# Shaping a minibinder against an AraC-type domain

The binder covers a stretch of β-sheet on its target, an AraC-type arabinose-binding/dimerisation domain-containing protein from Candidatus Pelagibacterales. Leucines and aromatic rings make this surface largely hydrophobic, with positively charged lysine and arginine side chains alongside.

Target sequence: MFFENRKRVIMDRGPSWPDYYKAEPFMIRYYPLFRKRPKWFPFNIFIHKILKDDLGDLHDHYWSYITLILKGGYKETTNKGTFNRGPGYIGFRRSWHRHSLKLHNRKPAWTLIFVGPNKGSKSQAKYKENTFKK

Starting binder, 93 residues: MEEIKKQIEEVKKNLKTADDYIKVLELQVKLMEADPENKGDAGKQFLINDVKFVTSVLEEMKADGLEDMFKNGDKSHPLLVILNAIIKYLDKQ

This is the structural model for those sequences.
């Protein structure tokens, strides 16, 4: 029961997409610290198991974060170029950093994520605007 | 239970592998479960379940081959910093 709430499967497509019937697991997010962070607490920790490539589009997040690749790796495509990232890589990302990931050798990648404060509804609106402006 | 405490201290002397960290965490859970003062303490029961979850994630990571970060002995590795902080926190319970 508690373990089910501490583990979230993120699908590669949203429910509103025309081809949602083809949706497959994209990533498993584990919550070793908070599943629901208290508002007063300044950070959270995720562990991600990335199962497959992102579907095409660059995306950003509602929070800034530090990412560390624990195992496997990926090609990160950004507006400034494409970079290969492997185990031991540490990157700092602002919430507006846009990227798309393709796994090395189609093998899962494990990452550790330190998550900063949420941006709130204003950040949500900015995120949606940036996504459509591509 | 003193036997469990002795086992924890023995494993802590040479934490080098994912199995070592899993073993310490499992022993710390056993210690908390053996303490009658924790029976009926909802906060401690949530803590026990949280540690069991962390251990289960470590088992999945080990099964997928995350031993290499432990072999290098880099104690400053952020995952190891987090795991050691958890162990230190649990030592107070």
């Amino acid at each position: 029961m508690f373990f089910e709430n501490r583990k979230r499967v993120i699908m590669d497509r949203g429910p509103s997409w025309p081809d949602y019937y083809k949706a497959e697991p994209f990533m498993i997010r584990y919550y070793p610290l908070f599943r629901k962070r208290p508002k007063w607490f300044p950070f959270n920790i995720f562990i991600h198991k990335i199962l497959k490539d992102d579907l095409g589009d660059l995306h950003d997040h509602y929070w800034s974060y530090i990412t560390l690749i624990l195992k496997g790796g990926y090609k990160e495509t950004t507006n400034k170029g494409t970079f290969n990232r492997g185990p031991g890589y540490i990157g700092f990302r602002r919430s507006w950093h846009r990227h798309s990931l393709k796994l090395h050798n189609r093998k899962p990648a494990w990452t550790l994520i330190f998550v900063g404060p949420n941006k709130g509804s204003k950040s949500q609106a900015k995120y949606k605007e940036n996504t459509f402006k591509k | 239970m003193e036997e469990i405490k002795k086992q924890i201290e023995e494993v802590k002397k040479n934490l080098k592998t994912a199995d070592d960290y899993i073993k310490v965490l499992e022993l710390q859970v056993k210690l908390m479960e053996a303490d009658p003062e924790n029976k009926g303490d909802a906060g401690k029961q949530f803590l026990i379940n949280d540690v069991k979850f962390v251990t289960s994630v470590l088992e999945e990571m080990k099964a997928d081959g995350l031993e290499d970060m432990f072999k290098n002995g880099d104690k400053s590795h952020p995952l190891l910093v987090i795991l050691n902080a958890i162990i230190k926190y649990l030592d107070k319970q």

None of these binders was made or assayed; their structures and binding effects are all predictions.

The binder's helix 3 runs past target Arg6, Lys7, Tyr30 and Trp110. A loop and helix 4 meet target Leu70 and Lys71, while helix 5 reaches target Leu68, Leu112 and Phe114. In each round, a script mutates the best design so far, called the working design, and the variant is compared with it.

## Helix 3 and the hydrophobic sheet

Problem: What happens when binder helix 4 takes the mutation leucine 66 to tyrosine?

Solution: Predicted binding is reduced. Leu66 rests against target Leu70, Lys71 and Trp110, and the tyrosine variant cannot be placed reliably. Its polar hydroxyl may be a poor match for these largely nonpolar surroundings.

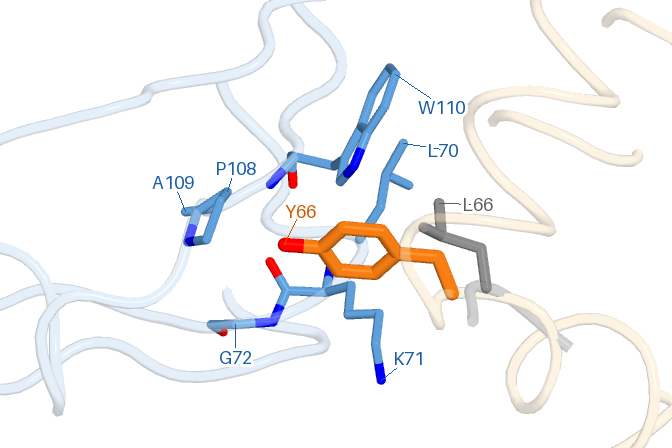
Leucine 66 to tyrosine is overlaid on the earlier pose near target Leu70, Lys71 and Trp110, with the old side chain gray, the new one orange and target residues blue. In every panel, a dashed line is a polar contact in that particular model; the text counts only contacts that most of the models share.

Problem: What do leucine 79 to phenylalanine and isoleucine 82 to leucine do in binder helix 5?

Solution: The pair is predicted to be tolerated, without a gain, so the working design stays. Phe79 keeps the contact with target Leu70 and adds Leu112, while Leu82 only grazes target Leu112 and Phe114, where Ile82 sits snugly. The two effects may cancel.

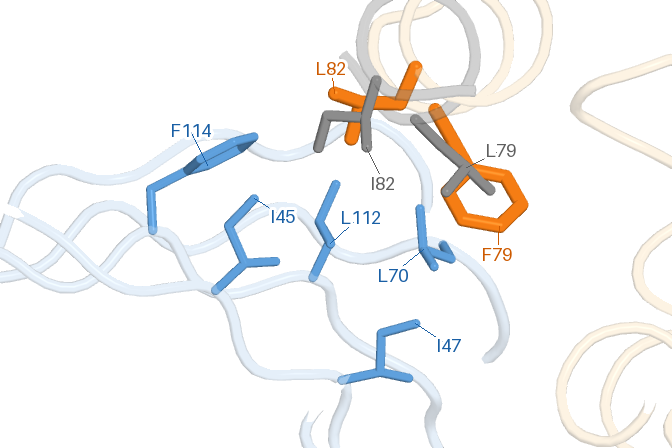
Leucine 79 to phenylalanine and isoleucine 82 to leucine appear beside target Leu70, Leu112 and Phe114.

Problem: How do phenylalanine 53 to valine and methionine 61 to glutamate fare in binder helix 3?

Solution: They are expected to hurt. Phe53 lies against target Arg6, Tyr30 and Pro32, and Met61 against target Trp110. The variant's position is uncertain, but losing a broad ring or putting a charge beside tryptophan could each be costly.

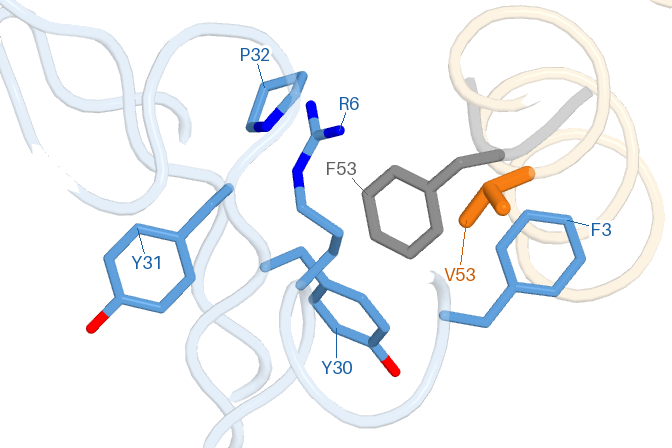
Phenylalanine 53 to valine is overlaid on the earlier pose near target Arg6, Tyr30 and Pro32.

Problem: What about phenylalanine 46 to isoleucine with valine 57 to phenylalanine, on the same helix?

Solution: This is predicted to weaken binding. Binder Phe46 touches target Phe2, and Val57 touches target Tyr30. No dependable pose emerges for the variant; a ring at 57 may crowd Tyr30, though the two mutations cannot be separated.

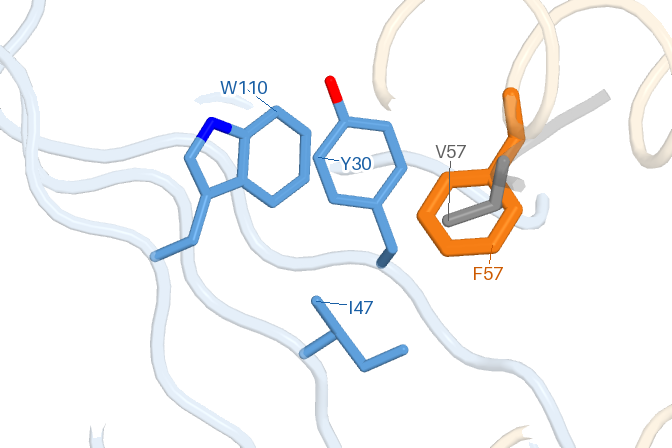
Valine 57 to phenylalanine is shown with target Tyr30, Ile47 and Trp110.

Problem: What follows from aspartate 64 to phenylalanine in helix 3 and leucine 66 to methionine in helix 4?

Solution: The variant is predicted to bind more weakly. Binder Asp64 forms a salt bridge with target Lys49 and both hydrogen-bonds to and leans on target Trp110, which binder Leu66 also touches. The new contacts are unresolved, but a phenylalanine side chain can supply neither polar interaction.

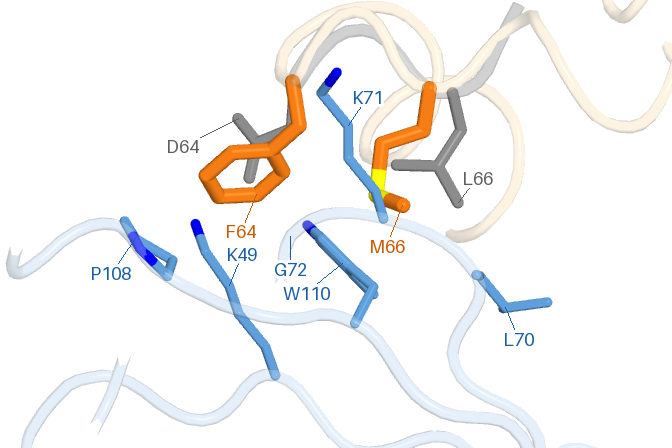
Aspartate 64 to phenylalanine and leucine 66 to methionine are overlaid on the earlier pose near target Lys49, Leu70 and Trp110.

## In and around helix 5

Problem: How does histidine 77 to valine fare in the binder loop before helix 5?

Solution: It is predicted to be damaging, and the binder's placement becomes uncertain. His77 only brushes target Leu68 and Leu70, so contacts explain little. A β-branched valine might disturb the shape of the loop.

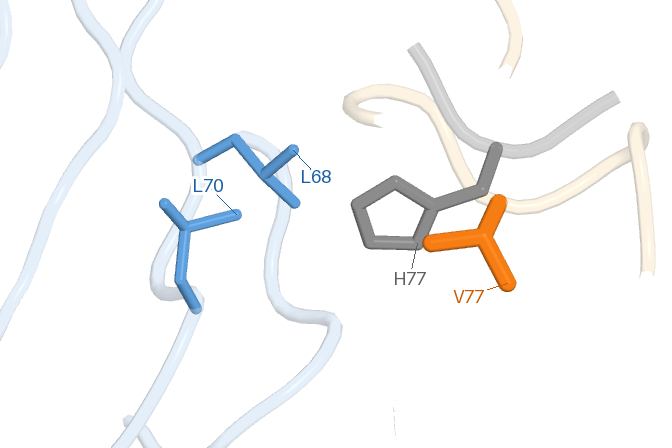
Histidine 77 to valine is shown beside target Leu68 and Leu70.

Problem: What does isoleucine 86 to lysine do in binder helix 5?

Solution: Predicted binding is improved, and Lys86 joins the working design. Neither side chain has a lasting contact with the target, although binder Glu60 now also rests on target Trp110. Lysine may suit an exposed position better, but no direct contact explains the gain.

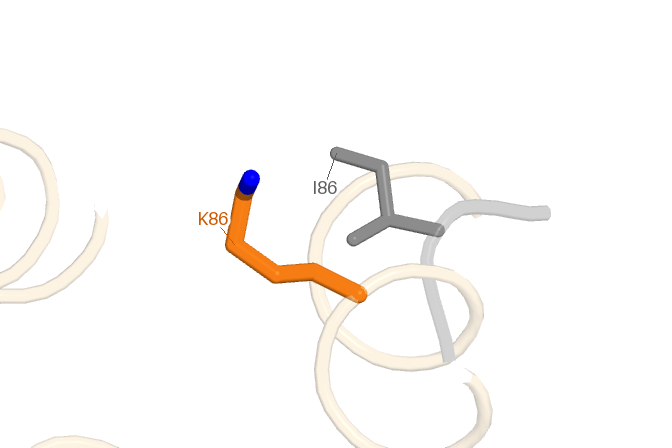
Isoleucine 86 to lysine is shown with no target residue near enough to draw.

## Around target Lys71 and Trp110

Problem: What is the effect of leucine 66 to phenylalanine in binder helix 4?

Solution: Predicted binding is essentially unchanged, and Leu66 stays. Phe66 meets the same target residues, Leu70, Lys71 and Trp110. A ring apparently fits, which suggests that tyrosine's difficulty lies in its hydroxyl.

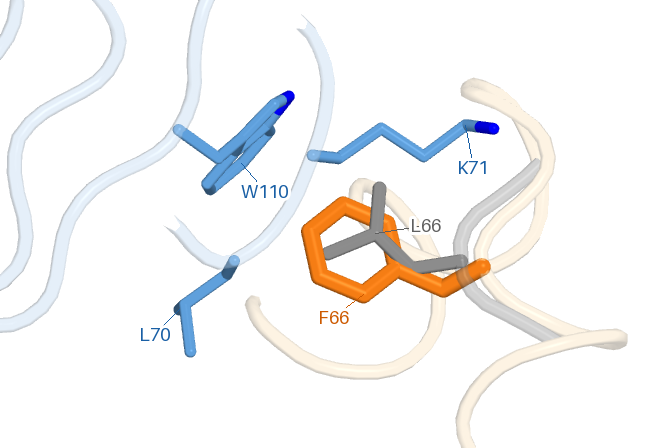
Leucine 66 to phenylalanine appears with target Leu70, Lys71 and Trp110.

Problem: And glycine 65 to aspartate, in the loop between binder helices 3 and 4?

Solution: It is expected to hurt. The backbone hydrogen bond to target Lys71 survives, so the contacts do not explain the loss. Glycine allows backbone angles that other residues resist, and this turn may need them.

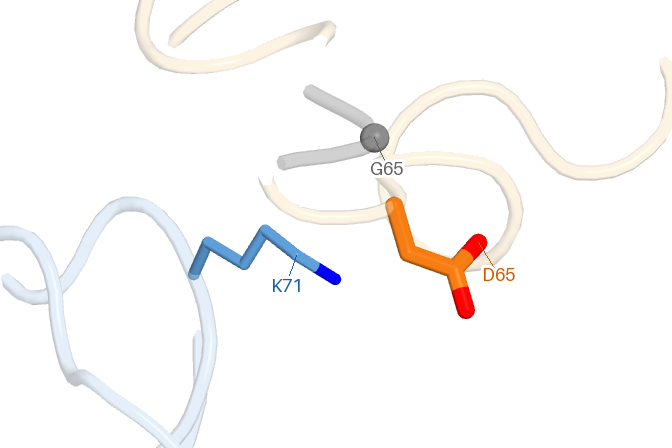
Glycine 65 to aspartate is shown next to target Lys71.

Problem: What comes of glutamate 60 to methionine in helix 3 plus glycine 65 to tyrosine in the loop?

Solution: Predicted binding is greatly reduced, with no trustworthy pose. Binder Glu60 makes a salt bridge to target Lys7 and a hydrogen bond to target Tyr30, while touching Tyr30 and Trp110. Methionine cannot replace those polar links, and tyrosine may strain the turn that holds target Lys71.

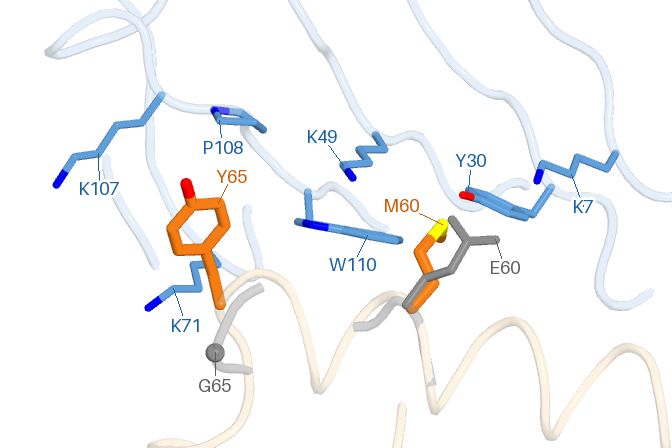
Glutamate 60 to methionine and glycine 65 to tyrosine are overlaid on the earlier pose near target Lys7, Tyr30 and Lys71.

Problem: How does the binder respond to leucine 66 to histidine in helix 4 and leucine 79 to isoleucine in helix 5?

Solution: It is predicted to bind more weakly and cannot be positioned with confidence. Leu79 only skims target Leu112 in this working design, whereas Leu66 nestles against target Leu70, Lys71 and Trp110. Histidine's polarity could be unwelcome there, though isoleucine may also contribute.

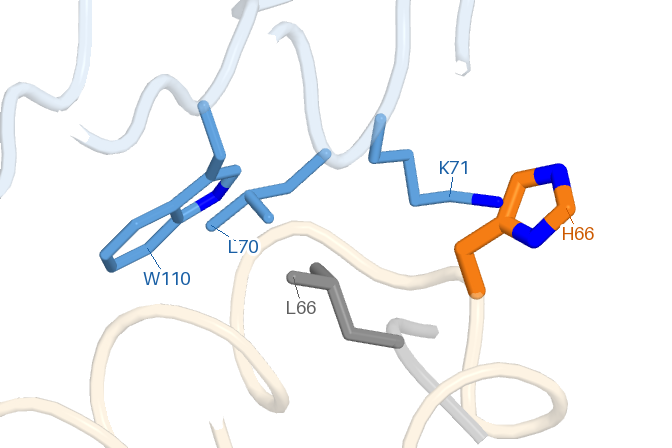
Leucine 66 to histidine is overlaid on the earlier pose near target Leu70, Lys71 and Trp110.

## Helix 3 and the target's N-terminal region

Problem: What happens with phenylalanine 53 to valine in helix 3 and glycine 65 to histidine in the loop?

Solution: They are predicted to weaken binding sharply. Binder Phe53 now spans target Phe3, Arg6, Tyr30 and Tyr31, and the Gly65 backbone bonds to target Lys71. The variant has no clear pose; valine probably covers less of the aromatic cluster, and histidine may restrict the turn.

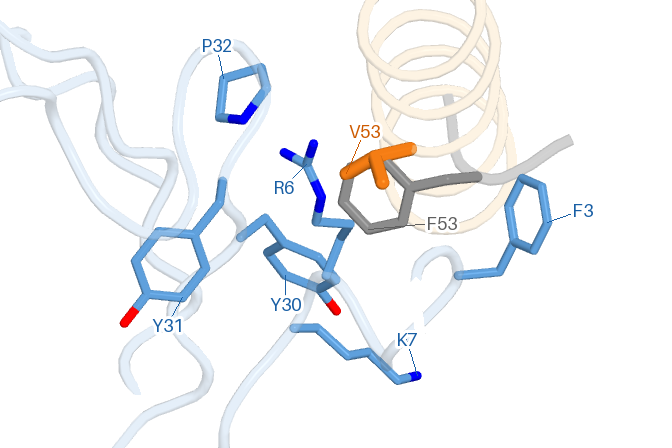
Phenylalanine 53 to valine is shown among target Phe3, Arg6, Tyr30 and Tyr31.

Problem: What do serine 56 to phenylalanine and valine 57 to phenylalanine do in binder helix 3?

Solution: The pair is predicted to be damaging. Ser56 has no persistent target contact, while Val57 sits on target Tyr30. The new arrangement is uncertain, but both pairs containing Phe57 lose ground, consistent with limited room there.

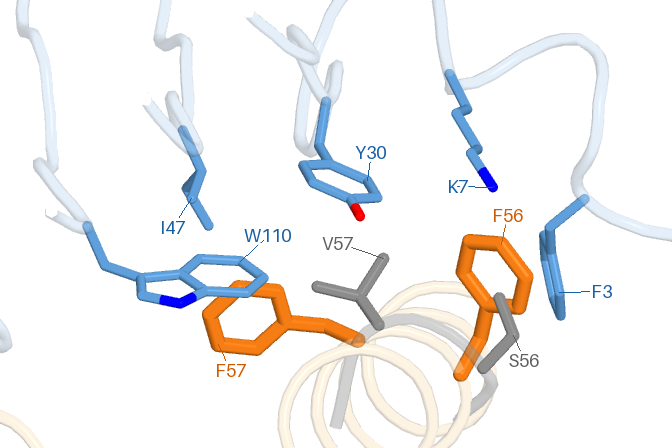
Serine 56 to phenylalanine and valine 57 to phenylalanine appear with target Phe3, Tyr30 and Trp110.

Problem: What about alanine 18 to isoleucine in helix 2 with phenylalanine 46 to alanine in helix 3?

Solution: The variant is predicted to bind much more tightly, and both mutations enter the working design. Neither position holds a steady target contact before or after, as Phe46 no longer rests on target Phe2 by this round. Elsewhere, binder Pro78 gains a contact with target Phe114. The binder's own helices may settle differently, but the cause is unclear and neither mutation can be credited alone.

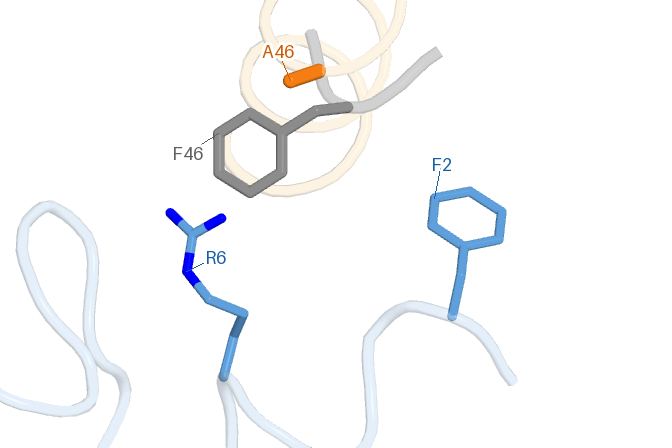
Phenylalanine 46 to alanine is shown with target Phe2 and Arg6.

## Helix 4 and the surrounding helices

Problem: How do leucine 66 to phenylalanine and methionine 69 to phenylalanine fare together in binder helix 4?

Solution: They are expected to help, and both are carried forward. Position 66 still meets target Leu70, Lys71 and Trp110, and position 69 still meets Leu70. Binder Leu79 regains target Leu70, while binder Asp64 loses its salt bridge to target Lys49. The rings may enclose Leu70 better. Phe66 alone is neutral in an earlier design, but Phe69 is never tried alone, so the gain belongs to the pair.

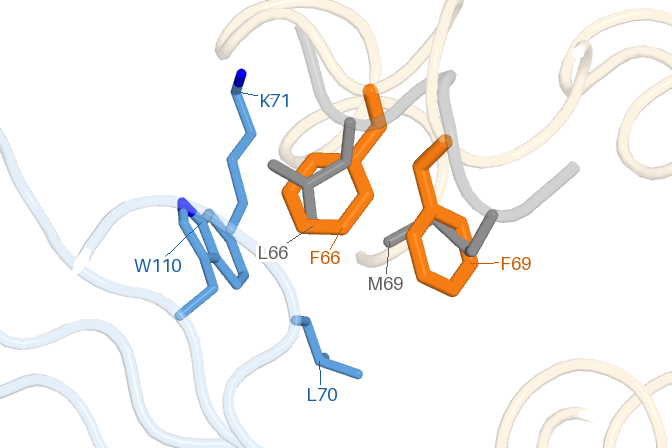
Leucine 66 to phenylalanine and methionine 69 to phenylalanine appear with target Leu70, Lys71 and Trp110.

Problem: What follows from glutamine 28 to phenylalanine in helix 2 and lysine 92 to glutamate in helix 5?

Solution: Predicted binding is about the same, and neither is kept. Neither binder position engages the target steadily with either side chain, which probably accounts for the indifference.

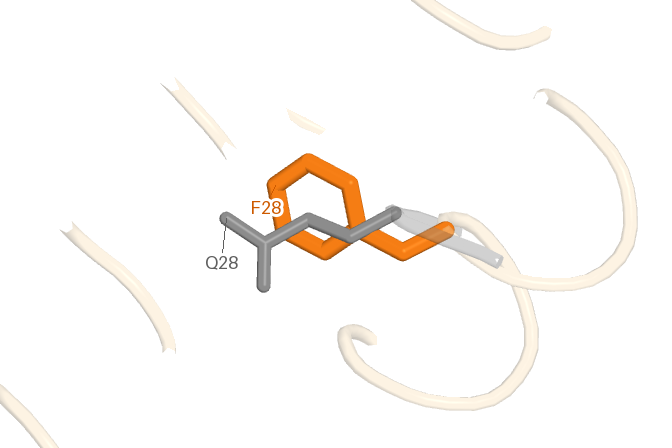
Glutamine 28 to phenylalanine is shown with no target residue close enough to draw.

Problem: What is the effect of serine 56 to tryptophan and glutamate 60 to tyrosine in binder helix 3?

Solution: They are expected to hurt badly, and no reliable pose remains. Ser56 by now touches target Phe3, while Glu60 holds target Lys7 and Tyr30. Tyrosine removes the charge needed for the salt bridge, and two bulky rings a helical turn apart may crowd the surface.

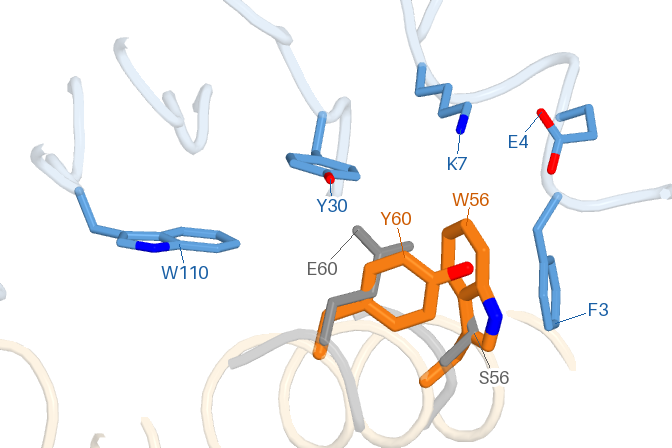
Serine 56 to tryptophan and glutamate 60 to tyrosine appear with target Phe3, Lys7 and Tyr30.

## The whole interface

The best design combines alanine 18 to isoleucine, phenylalanine 46 to alanine, leucine 66 to phenylalanine, methionine 69 to phenylalanine and isoleucine 86 to lysine. Its interface is modelled with confidence, and predicted binding is greatly improved over the start.

Final sequence: MEEIKKQIEEVKKNLKTIDDYIKVLELQVKLMEADPENKGDAGKQALINDVKFVTSVLEEMKADGFEDFFKNGDKSHPLLVILNAKIKYLDKQ

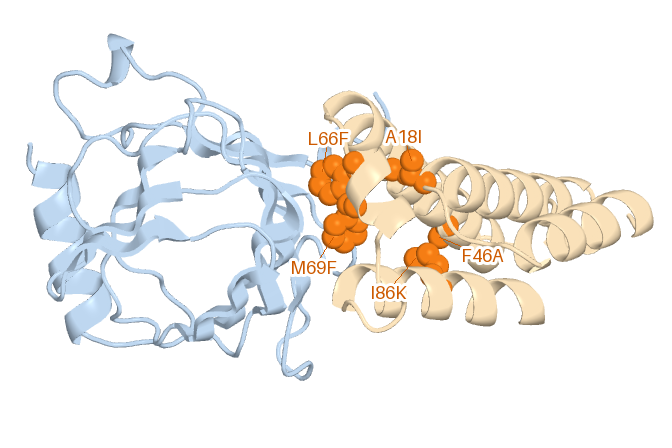
The final complex shows the target in pale blue and the binder in pale orange, with side chains that differ from the start as orange spheres.

The predictions favor broad hydrophobic coverage of this target. On binder helix 3, that means an aromatic Phe53 against target Phe3, Arg6, Tyr30 and Tyr31, a compact Val57 on target Tyr30, and a nonpolar Met61 on target Ile47 and Trp110. Binder Phe66, Phe69 and Leu79 gather around target Leu70, while binder His77, Pro78 and Ile82 cover target Leu68 and Phe114.

They also favor acidic side chains at specific sites: binder Asp50 pairs with target Arg6, Glu60 with target Lys7 and Tyr30, and Asp64 hydrogen-bonds to target Trp110. Glycine is preferred at binder position 65, whose backbone bonds to target Lys71.

In the binder, the predictions argue against replacing Gly65, a polar ring at 66 and valine at 77. On the evidence of paired mutations only, they also discourage shrinking Phe53, enlarging Val57, charging position 61 and removing the acids at 60 or 64. Positions without steady target contacts deserve attention too, since Lys86 and the pairing of Ile18 with Ala46 are both predicted to be advantageous.